The starting design is an 82-residue helical minibinder that lays its second and third helices against a Pseudomonas phage tail assembly chaperone. Nothing here was measured: all structures and outcomes are computed predictions.

Target: MYFSESTGGFYDDEIHIGSIPSDAVDLSIDEYEGLMSGQCSGLEIYFDKESGKPALRIRPEPTRGELVISEKIWREDELLNTDGVVARHRDEAESGEETTLTAAQYQELQRYRKNLRNWPEATGFPDANLRPQSPSWLTQ

Starting design: SEKYRRLAEEVKEGKPDLLELSNEVYRAIKERVRILREEGDTPENREEIEFLQELQVDKPKIAMGDPEALNRVYAFLMMLLR

Here is the predicted structure of the unmutated complex.
């Protein structure tokens, strides 16, 4: 196993025959597995120039700007995902079918969507722990 | 195999064991590349080998649970199950 600082990637002799970057350093399988395990645990892989090898560190806290972008993306995804739920309810009601949502559930959904639209101006923004709470039935 | 079916189902449901998935995908990539090279140098096999090479280089994204990387892993697992 090899790691390249220039690409940030891991390379294997058998997979990447002739395509391993010239700056790549040799890693044992145990070193590689330790890096993957640490990353799954939330640590960050970085290139340690002192050892000349990749190592693990505590992931830096996201900046406010990064949190703002992340929360806006989450908000847009939630609005898009619930657009279908709204459209389904309206289609069922117009066709005379039994609606999947009750009228109360539909009103709760509309209130949640209003809170989503206002999220960027909320006091808790961009703290993910302070997001508008979805209706409990929405995540079934 | 049954293992790859289970892993694919876990990825589809958003509940994969990321470390197990990462390790099993690494082993599967190595075996698949070996098979494709033994079959011969066709445009189709070359294209698949390039995809697998990139998937292995991006392994840290799989371990982090990156959705785009997991979608590519799912596609690979489904291909193996054919």
């Amino acid at each position: 196993m090899y790691f390249s600082e220039s690409t940030g990637g891991f390379y294997d002799d058998e997979i990447h025959i002739g395509s391993i970057p010239s700056d790549a350093v040799d890693l044992s399988i145990d070193e590689y597995e330790g890096l993957m395990s640490g990353q799954c645990s939330g640590l960050e892989i970085y290139f340690d120039k002192e050892s000349g090898k990749p190592a693990l560190r505590i992931r830096p806290e996201p900046t406010r700007g990064e949190l703002v972008i992340s929360e806006k993306i989450w908000r847009e995804d939630e609005l898009l995902n619930t657009d279908g739920v709204v459209a389904r309810h309206r289609d069922e009601a117009e066709s005379g079918e039994e609606t999947t949502l009750t009228a109360a559930q539909y009103q709760e959904l509309q209130r949640y969507r209003k809170n989503l639209r206002n999220w960027p101006e909320a006091t808790g923004f961009p703290d993910a722990n302070l997001r508008p709470q979805s209706p409990s039935w929405l995540t079934q | 195999s049954e293992k790859y079916r289970r892993l694919a189902e876990e990825v589809k449901e958003g509940k994969p064991d990321l470390l197990e998935l990462s390790n099993e995908v690494y082993r599967a990539i190595k075996e698949r590349v070996r098979i494709l090279r033994e079959e011969g140098d066709t445009p189709e096999n070359r294209e698949e080998i390039e995809f697998l090479q990139e998937l292995q280089v991006d392994k840290p994204k799989i371990a982090m649970g990156d959705p785009e990387a997991l979608n590519r892993v799912y596609a690979f697992l489904m291909m193996l199950l054919r």

Target residues are always identified as such; all others belong to the binder. Tyr26, Ile29, Lys30 and Val33 of helix 2 gather around Ile15 in a target loop, whose backbone hydrogen-bonds with Arg37 and with Gln53 of helix 3. Further along helix 3, Val57 and Pro60 cover a target strand, while Lys59, Ala63 and Met64 meet a helical surface of the target.

## Step 1: positions 30 and 57

Given p.Lys30Leu/p.Val57Ala, the model expects essentially unaltered binding. Leu30 gives up the salt bridges to target Asp12 and Glu14 but still rests against the loop. Ala57 loses target His16, while its backbone gains a hydrogen bond to that of target Phe10. Gains and losses may cancel. The starting design remains the reference, the best design so far, on which the next step builds.

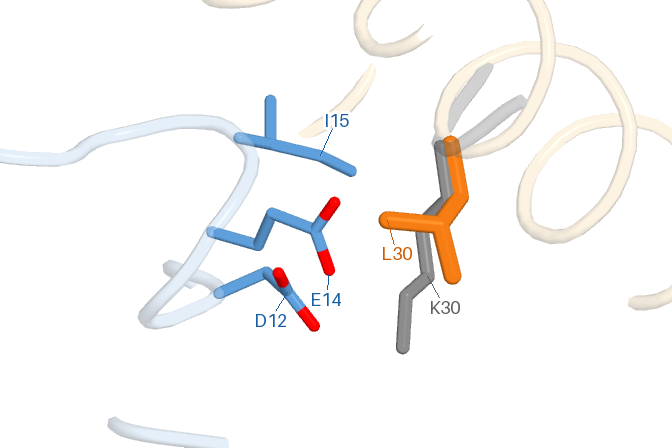
p.Lys30Leu beside target Asp12, Glu14 and Ile15, with the old side chain gray, the new one orange and target residues blue. Only one of the repeated predictions is pictured each time, with dashes for its possible hydrogen bonds; the text goes by what most predictions agree on, which may be fewer bonds.

## Step 2: positions 18, 29 and 57

Applied to this binder, p.Leu18Phe/p.Ile29Tyr/p.Val57Leu is predicted to benefit binding greatly, and the variant becomes the reference. Tyr29 keeps target Ile15, Leu57 keeps target Tyr11 and His16, and Phe18 has no lasting partner. Elsewhere, Pro60 gains target Met36 as Leu19 loses it. The larger side chains may adjust how the helices sit, but the contacts do not explain so large a gain.

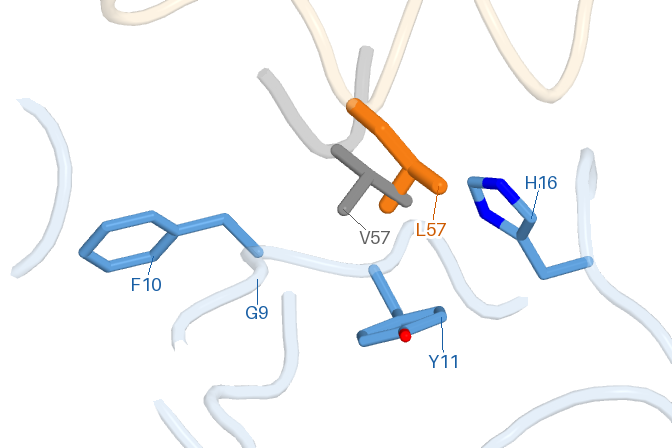
p.Val57Leu beside target Gly9, Phe10, Tyr11 and His16.

## Step 3: positions 53, 57 and 60

The predicted grip of the p.Gln53Pro/p.Leu57Phe/p.Pro60Phe variant loosens sharply, and the model cannot place it reliably. Proline cannot reproduce the hydrogen bond from the Gln53 side chain to the backbone of target Ile15, and it may distort helix 3. The phenylalanines could also crowd the target strand.

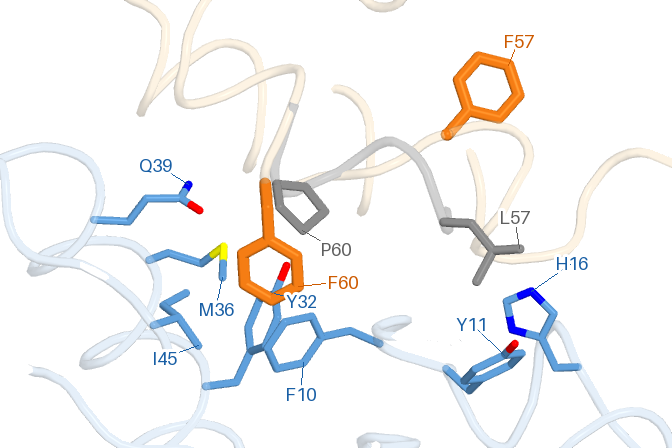
p.Pro60Phe and p.Leu57Phe laid onto the reference pose, near target Phe10, Tyr11 and Met36.

## Step 4: positions 30, 53 and 64

Given p.Lys30Arg/p.Gln53Trp/p.Met64Ile, the model expects greatly diminished binding, with no dependable complex. Arginine preserves the charge at position 30, but tryptophan may be too bulky for the place of Gln53 beside target Ile15 and His16. Branched isoleucine might also fit poorly where Met64 meets target Gln39 and Cys40.

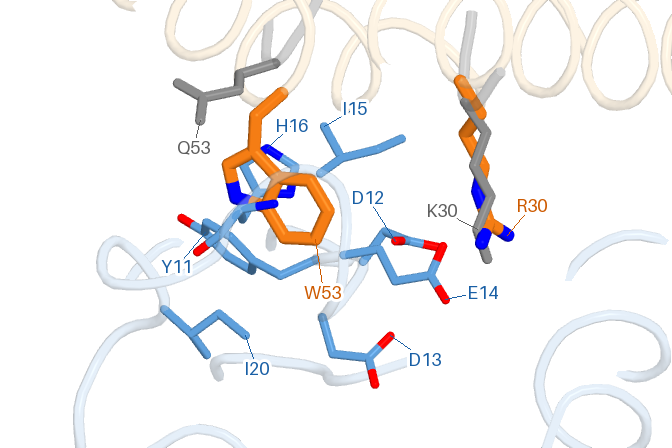
p.Lys30Arg and p.Gln53Trp laid onto the reference pose, near target Asp12, Glu14, Ile15 and His16.

## Step 5: positions 26 and 53

The pair p.Tyr26His/p.Gln53Lys is predicted to be highly detrimental to binding, leaving the binder's placement uncertain. In the reference, Tyr26 touches target Met1 and hydrogen-bonds to target Asp12, which the shorter histidine may not reach. Lysine, meanwhile, puts a charge where a neutral amide engages the target backbone.

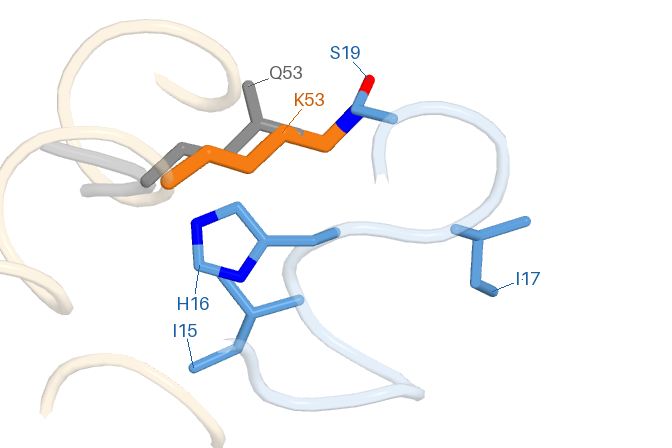
p.Gln53Lys laid onto the reference pose, near target Ile15, His16 and Ile17.

## Step 6: positions 19, 29 and 30

The modelled grip of the p.Leu19Phe/p.Tyr29Phe/p.Lys30Arg variant loosens markedly. Position 19 shifts from target Cys40 to target Met36, and Phe29 only grazes target Ile15, against which tyrosine rests. Arg30 retains the salt bridges, so altered packing seems a likelier cause than charge pairing.

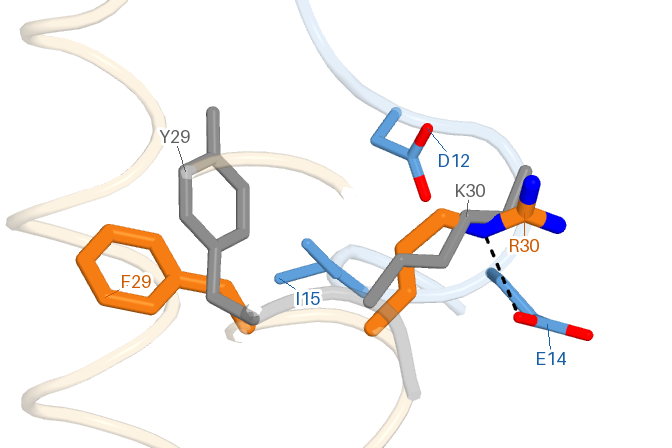
p.Lys30Arg and p.Tyr29Phe beside target Asp12, Glu14 and Ile15.

## Step 7: positions 26, 53 and 63

With p.Tyr26Glu/p.Gln53Glu/p.Ala63Gly, binding is expected to diminish. The binder adopts a different pose, in which neither glutamate holds the target and Gly63 brushes target Gly8 and Gly9. The target loop already carries Asp12 and Glu14, so it plausibly repels the added negative charge.

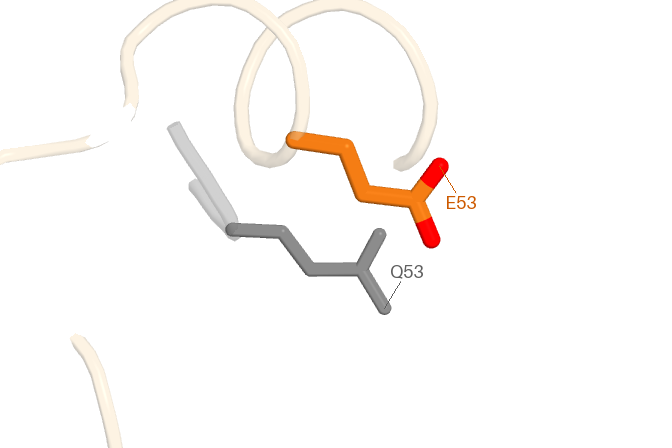
p.Gln53Glu with the old binder laid onto the new pose, where no target residue is near enough to draw.

## Step 8: positions 56, 59 and 63

Applied to the reference, p.Gln56Gly/p.Lys59Glu/p.Ala63Val is predicted to harm binding severely, and no convincing arrangement emerges. Glycine removes the side chain lying against target Asp12, Ile15 and His16, and tends to destabilize helices. The charge reversal beside target Tyr32 and the extra bulk near target Cys40 may contribute.

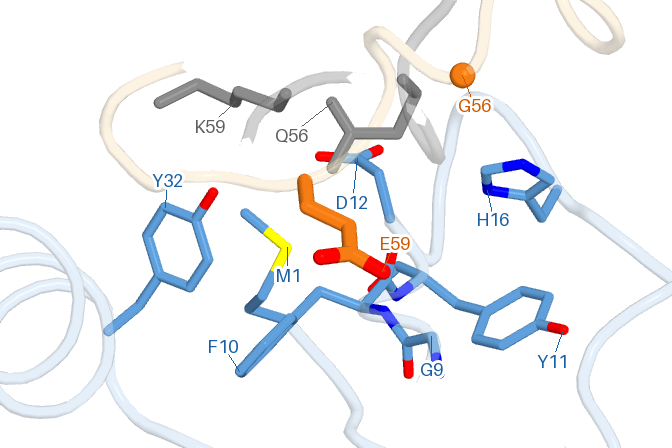
p.Gln56Gly and p.Lys59Glu laid onto the reference pose, near target Asp12, His16 and Tyr32.

## Step 9: positions 56 and 60

The computed grip of the p.Gln56Phe/p.Pro60Asn variant weakens greatly, and its pose is unresolved. A rigid ring may not fit where flexible Gln56 meets the target loop. Asparagine also brings a polar group to the spot where Pro60 touches the nonpolar target Phe10 and Met36; this step cannot separate the effects.

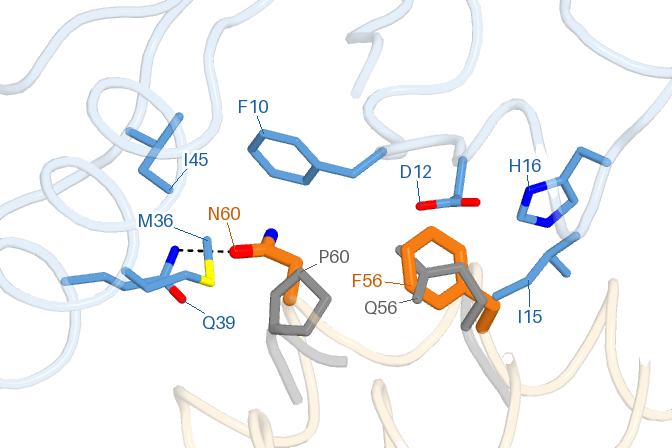
p.Gln56Phe and p.Pro60Asn with target Phe10, Ile15, His16 and Met36.

## Step 10: positions 29 and 59

Given p.Tyr29Ile/p.Lys59Met, the model expects improved binding, and this variant replaces that of step 2 as the reference. The restored Ile29 still meets target Ile15. Met59 only skims target Tyr32 and Met36, but Tyr26 gains target Tyr32, and Leu19 gains target Met36 and Ser37. An uncharged side chain at 59 may let this largely nonpolar patch settle more closely.

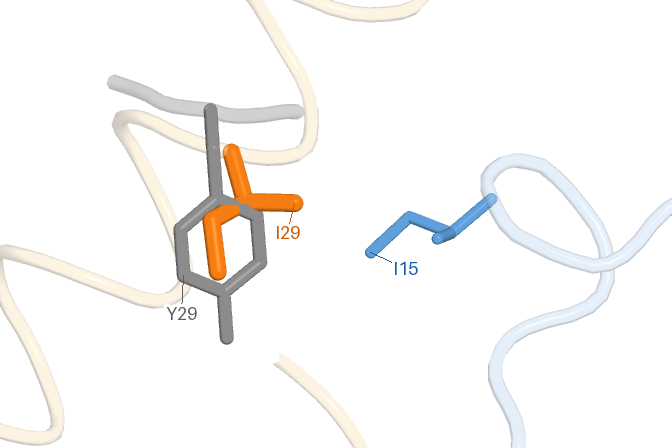
p.Tyr29Ile beside target Ile15.

## Step 11: positions 30 and 59

In this binder, p.Lys30Pro/p.Met59Gln is predicted to be very damaging to binding, and yields no trustworthy pose. Proline removes the charge that pairs with target Asp12 and Glu14. Because leucine is tolerated there in step 1, disruption of helix 2 is the likelier problem, though polar Gln59 may add to it.

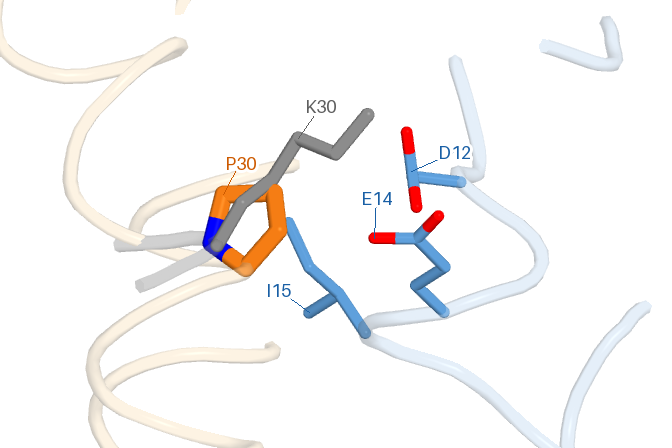
p.Lys30Pro laid onto the reference pose, near target Asp12, Glu14 and Ile15.

## Step 12: positions 33, 57 and 63

The predicted hold of the p.Val33Phe/p.Leu57Met/p.Ala63Ser variant loosens considerably. Yet Phe33 adds target Glu14, Met57 gains a backbone hydrogen bond with target Phe10, and Ser63 bonds to target Gln39. The losses may matter more: Tyr26 leaves target Ile15, and Arg37 releases the backbone of target Glu14, perhaps because the new ring crowds the loop.

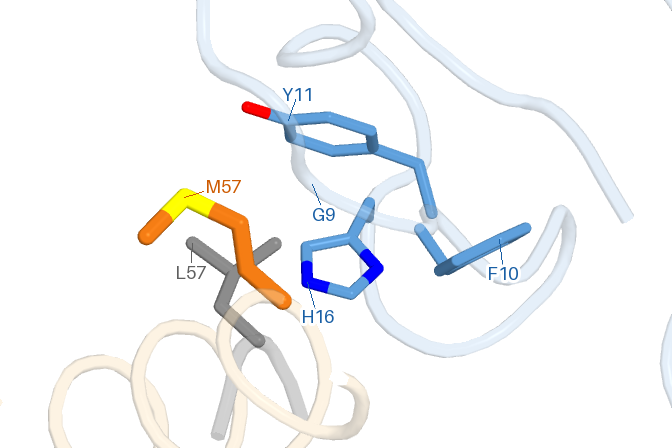
p.Leu57Met beside target Gly9, Phe10, Tyr11 and His16.

## Step 13: positions 18, 60 and 63

With p.Phe18Leu/p.Pro60Asn/p.Ala63Thr, expected binding is about the same, so the reference stands. Asn60 keeps target Phe10 and trades target Met36 for a hydrogen bond to the backbone of target Gly8. Thr63 takes up target Met36 and Cys40 and bonds to target Gln39, while Leu18 stays peripheral. Tolerance of Asn60 here points tentatively to Phe56 as the difficulty in step 9.

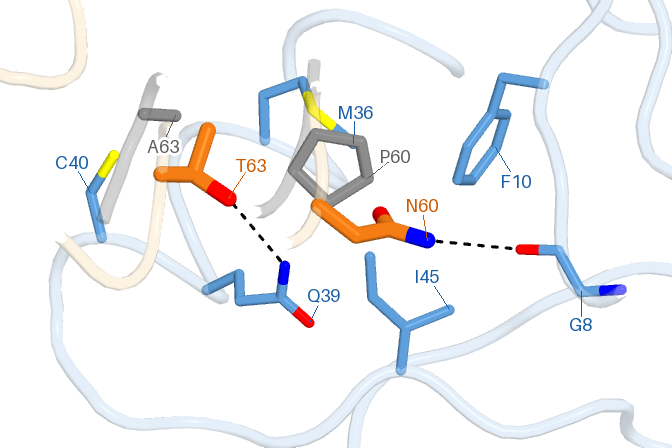
p.Pro60Asn and p.Ala63Thr among target Gly8, Phe10, Met36, Gln39 and Cys40.

## Step 14: positions 56, 57 and 78

Applied to the reference, p.Gln56Met/p.Leu57Val/p.Met78Gln is predicted to benefit binding, and all three substitutions are carried forward. Met56 keeps target Ile15 and His16 and also reaches target Tyr32, suggesting that a flexible nonpolar chain suits the space between target loop and helix. Val57 adds target His16 and a backbone hydrogen bond with target Phe10, perhaps because its smaller size allows a closer approach. Position 78, on helix 4, has no stable target contact before or after.

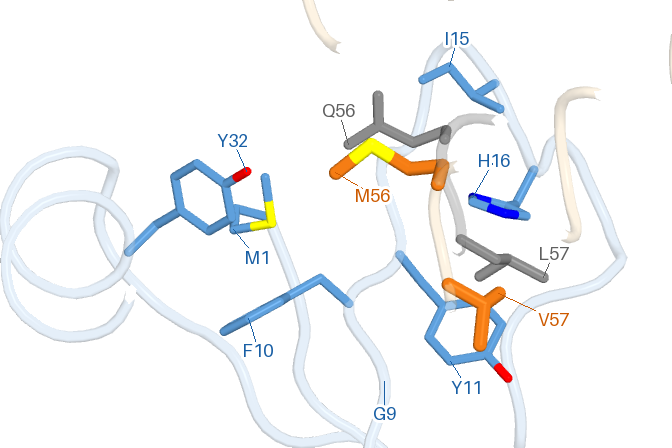
p.Leu57Val and p.Gln56Met among target Phe10, Tyr11, Ile15, His16 and Tyr32.

## Step 15: positions 53, 56 and 64

The modelled grip of the p.Gln53Phe/p.Met56Tyr/p.Met64Ile variant slackens drastically, with no credible placement. Phenylalanine lacks the hydrogen-bonding amide of Gln53, and rings at both 53 and 56 may overfill the space beside target Ile15 and His16. Met64 has little contact to lose.

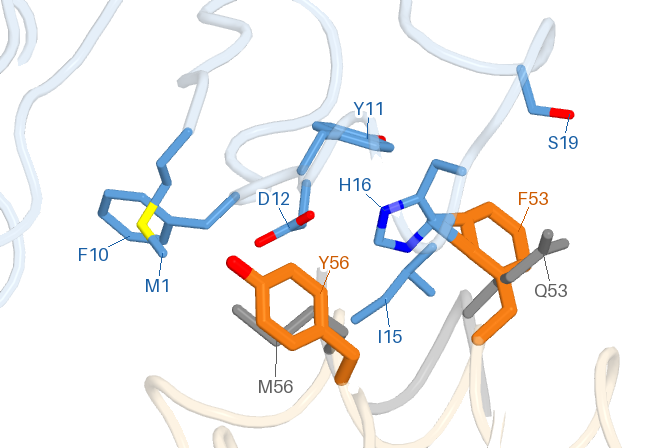
p.Met56Tyr and p.Gln53Phe with target Asp12, Ile15 and His16.

## Step 16: positions 22, 53 and 59

Given p.Ser22Ile/p.Gln53Asn/p.Met59Tyr, the model expects much weaker binding. Asn53 keeps target His16 but loses both packing and hydrogen bonding with target Ile15, suggesting that the amide needs the full reach of glutamine. Ile22 meets target Met36 as position 59 leaves it. Tyr59 only brushes target Tyr32, which Tyr26 and Met56 both lose.

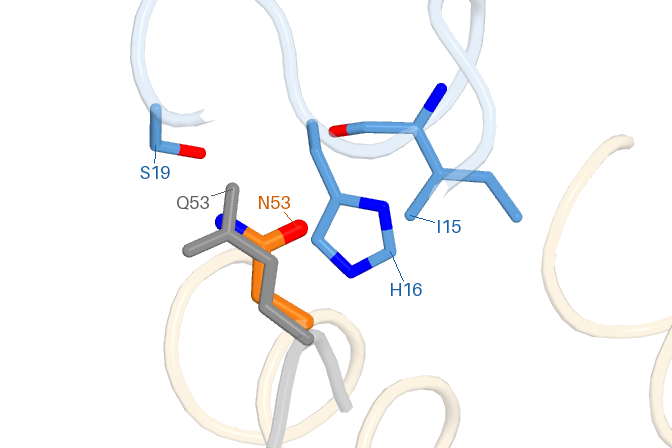
p.Gln53Asn beside target Ile15, His16 and Ser19.

## Step 17: positions 18, 23 and 60

The combination p.Phe18Leu/p.Asn23Arg/p.Pro60Ala is predicted to be roughly neutral for binding and is not kept. Position 23, previously unengaged, forms a salt bridge with target Glu33. Ala60 retains the backbone hydrogen bond to target Gln39 but loses target Phe10 and Ile45, and Leu18 touches target Cys40 more lightly than Phe18 does. The new charge pair may offset the lost packing.

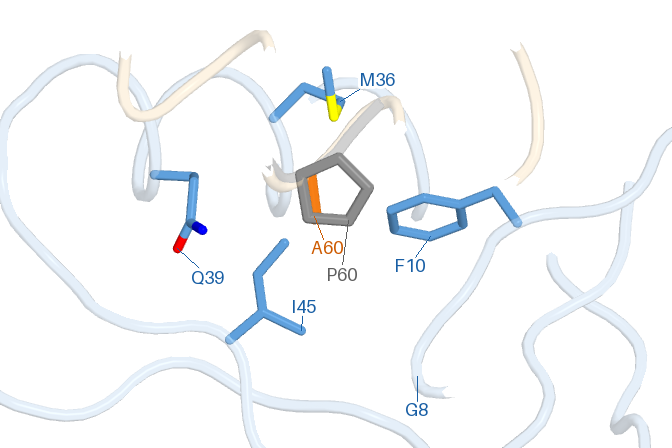
p.Pro60Ala beside target Phe10, Gln39 and Ile45.

## The resulting design

The best design is that of step 14, predicted to bind far better than the start. It carries p.Leu18Phe/p.Gln56Met/p.Lys59Met/p.Met78Gln, positions 29 and 57 having returned to their original residues.

Final design: SEKYRRLAEEVKEGKPDFLELSNEVYRAIKERVRILREEGDTPENREEIEFLQELMVDMPKIAMGDPEALNRVYAFLQMLLR

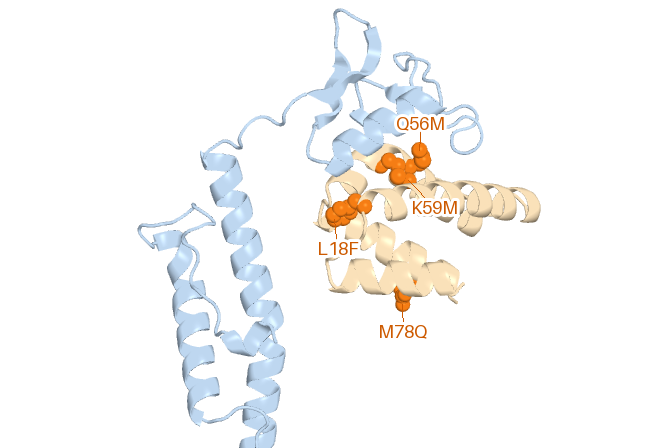
The final complex, with the target pale blue, the binder pale orange and side chains that differ from the start as orange spheres.

No substitution is tested alone, so preferences at single positions are inferences. Above all, the predictions favor a binder that encloses target Ile15 and hydrogen-bonds to its loop. Tyr26, Ile29 and Val33 supply packing, while Arg37 and Gln53 engage the backbone; every variant that replaces Gln53 or Tyr26 fares worse. Lys30 complements the loop's acidic residues, although its charge appears dispensable.

Along helix 3, the predictions favor flexible nonpolar side chains such as methionine at 56 and 59, near target Tyr32 and Met36, and valine or leucine at 57, against the target strand. Compact residues suit 60 and 63, with some latitude in polarity. They disfavor aromatic bulk at 33, 53 and 56, added negative charge facing the target loop, and new prolines or glycines in the helical turns that hold it.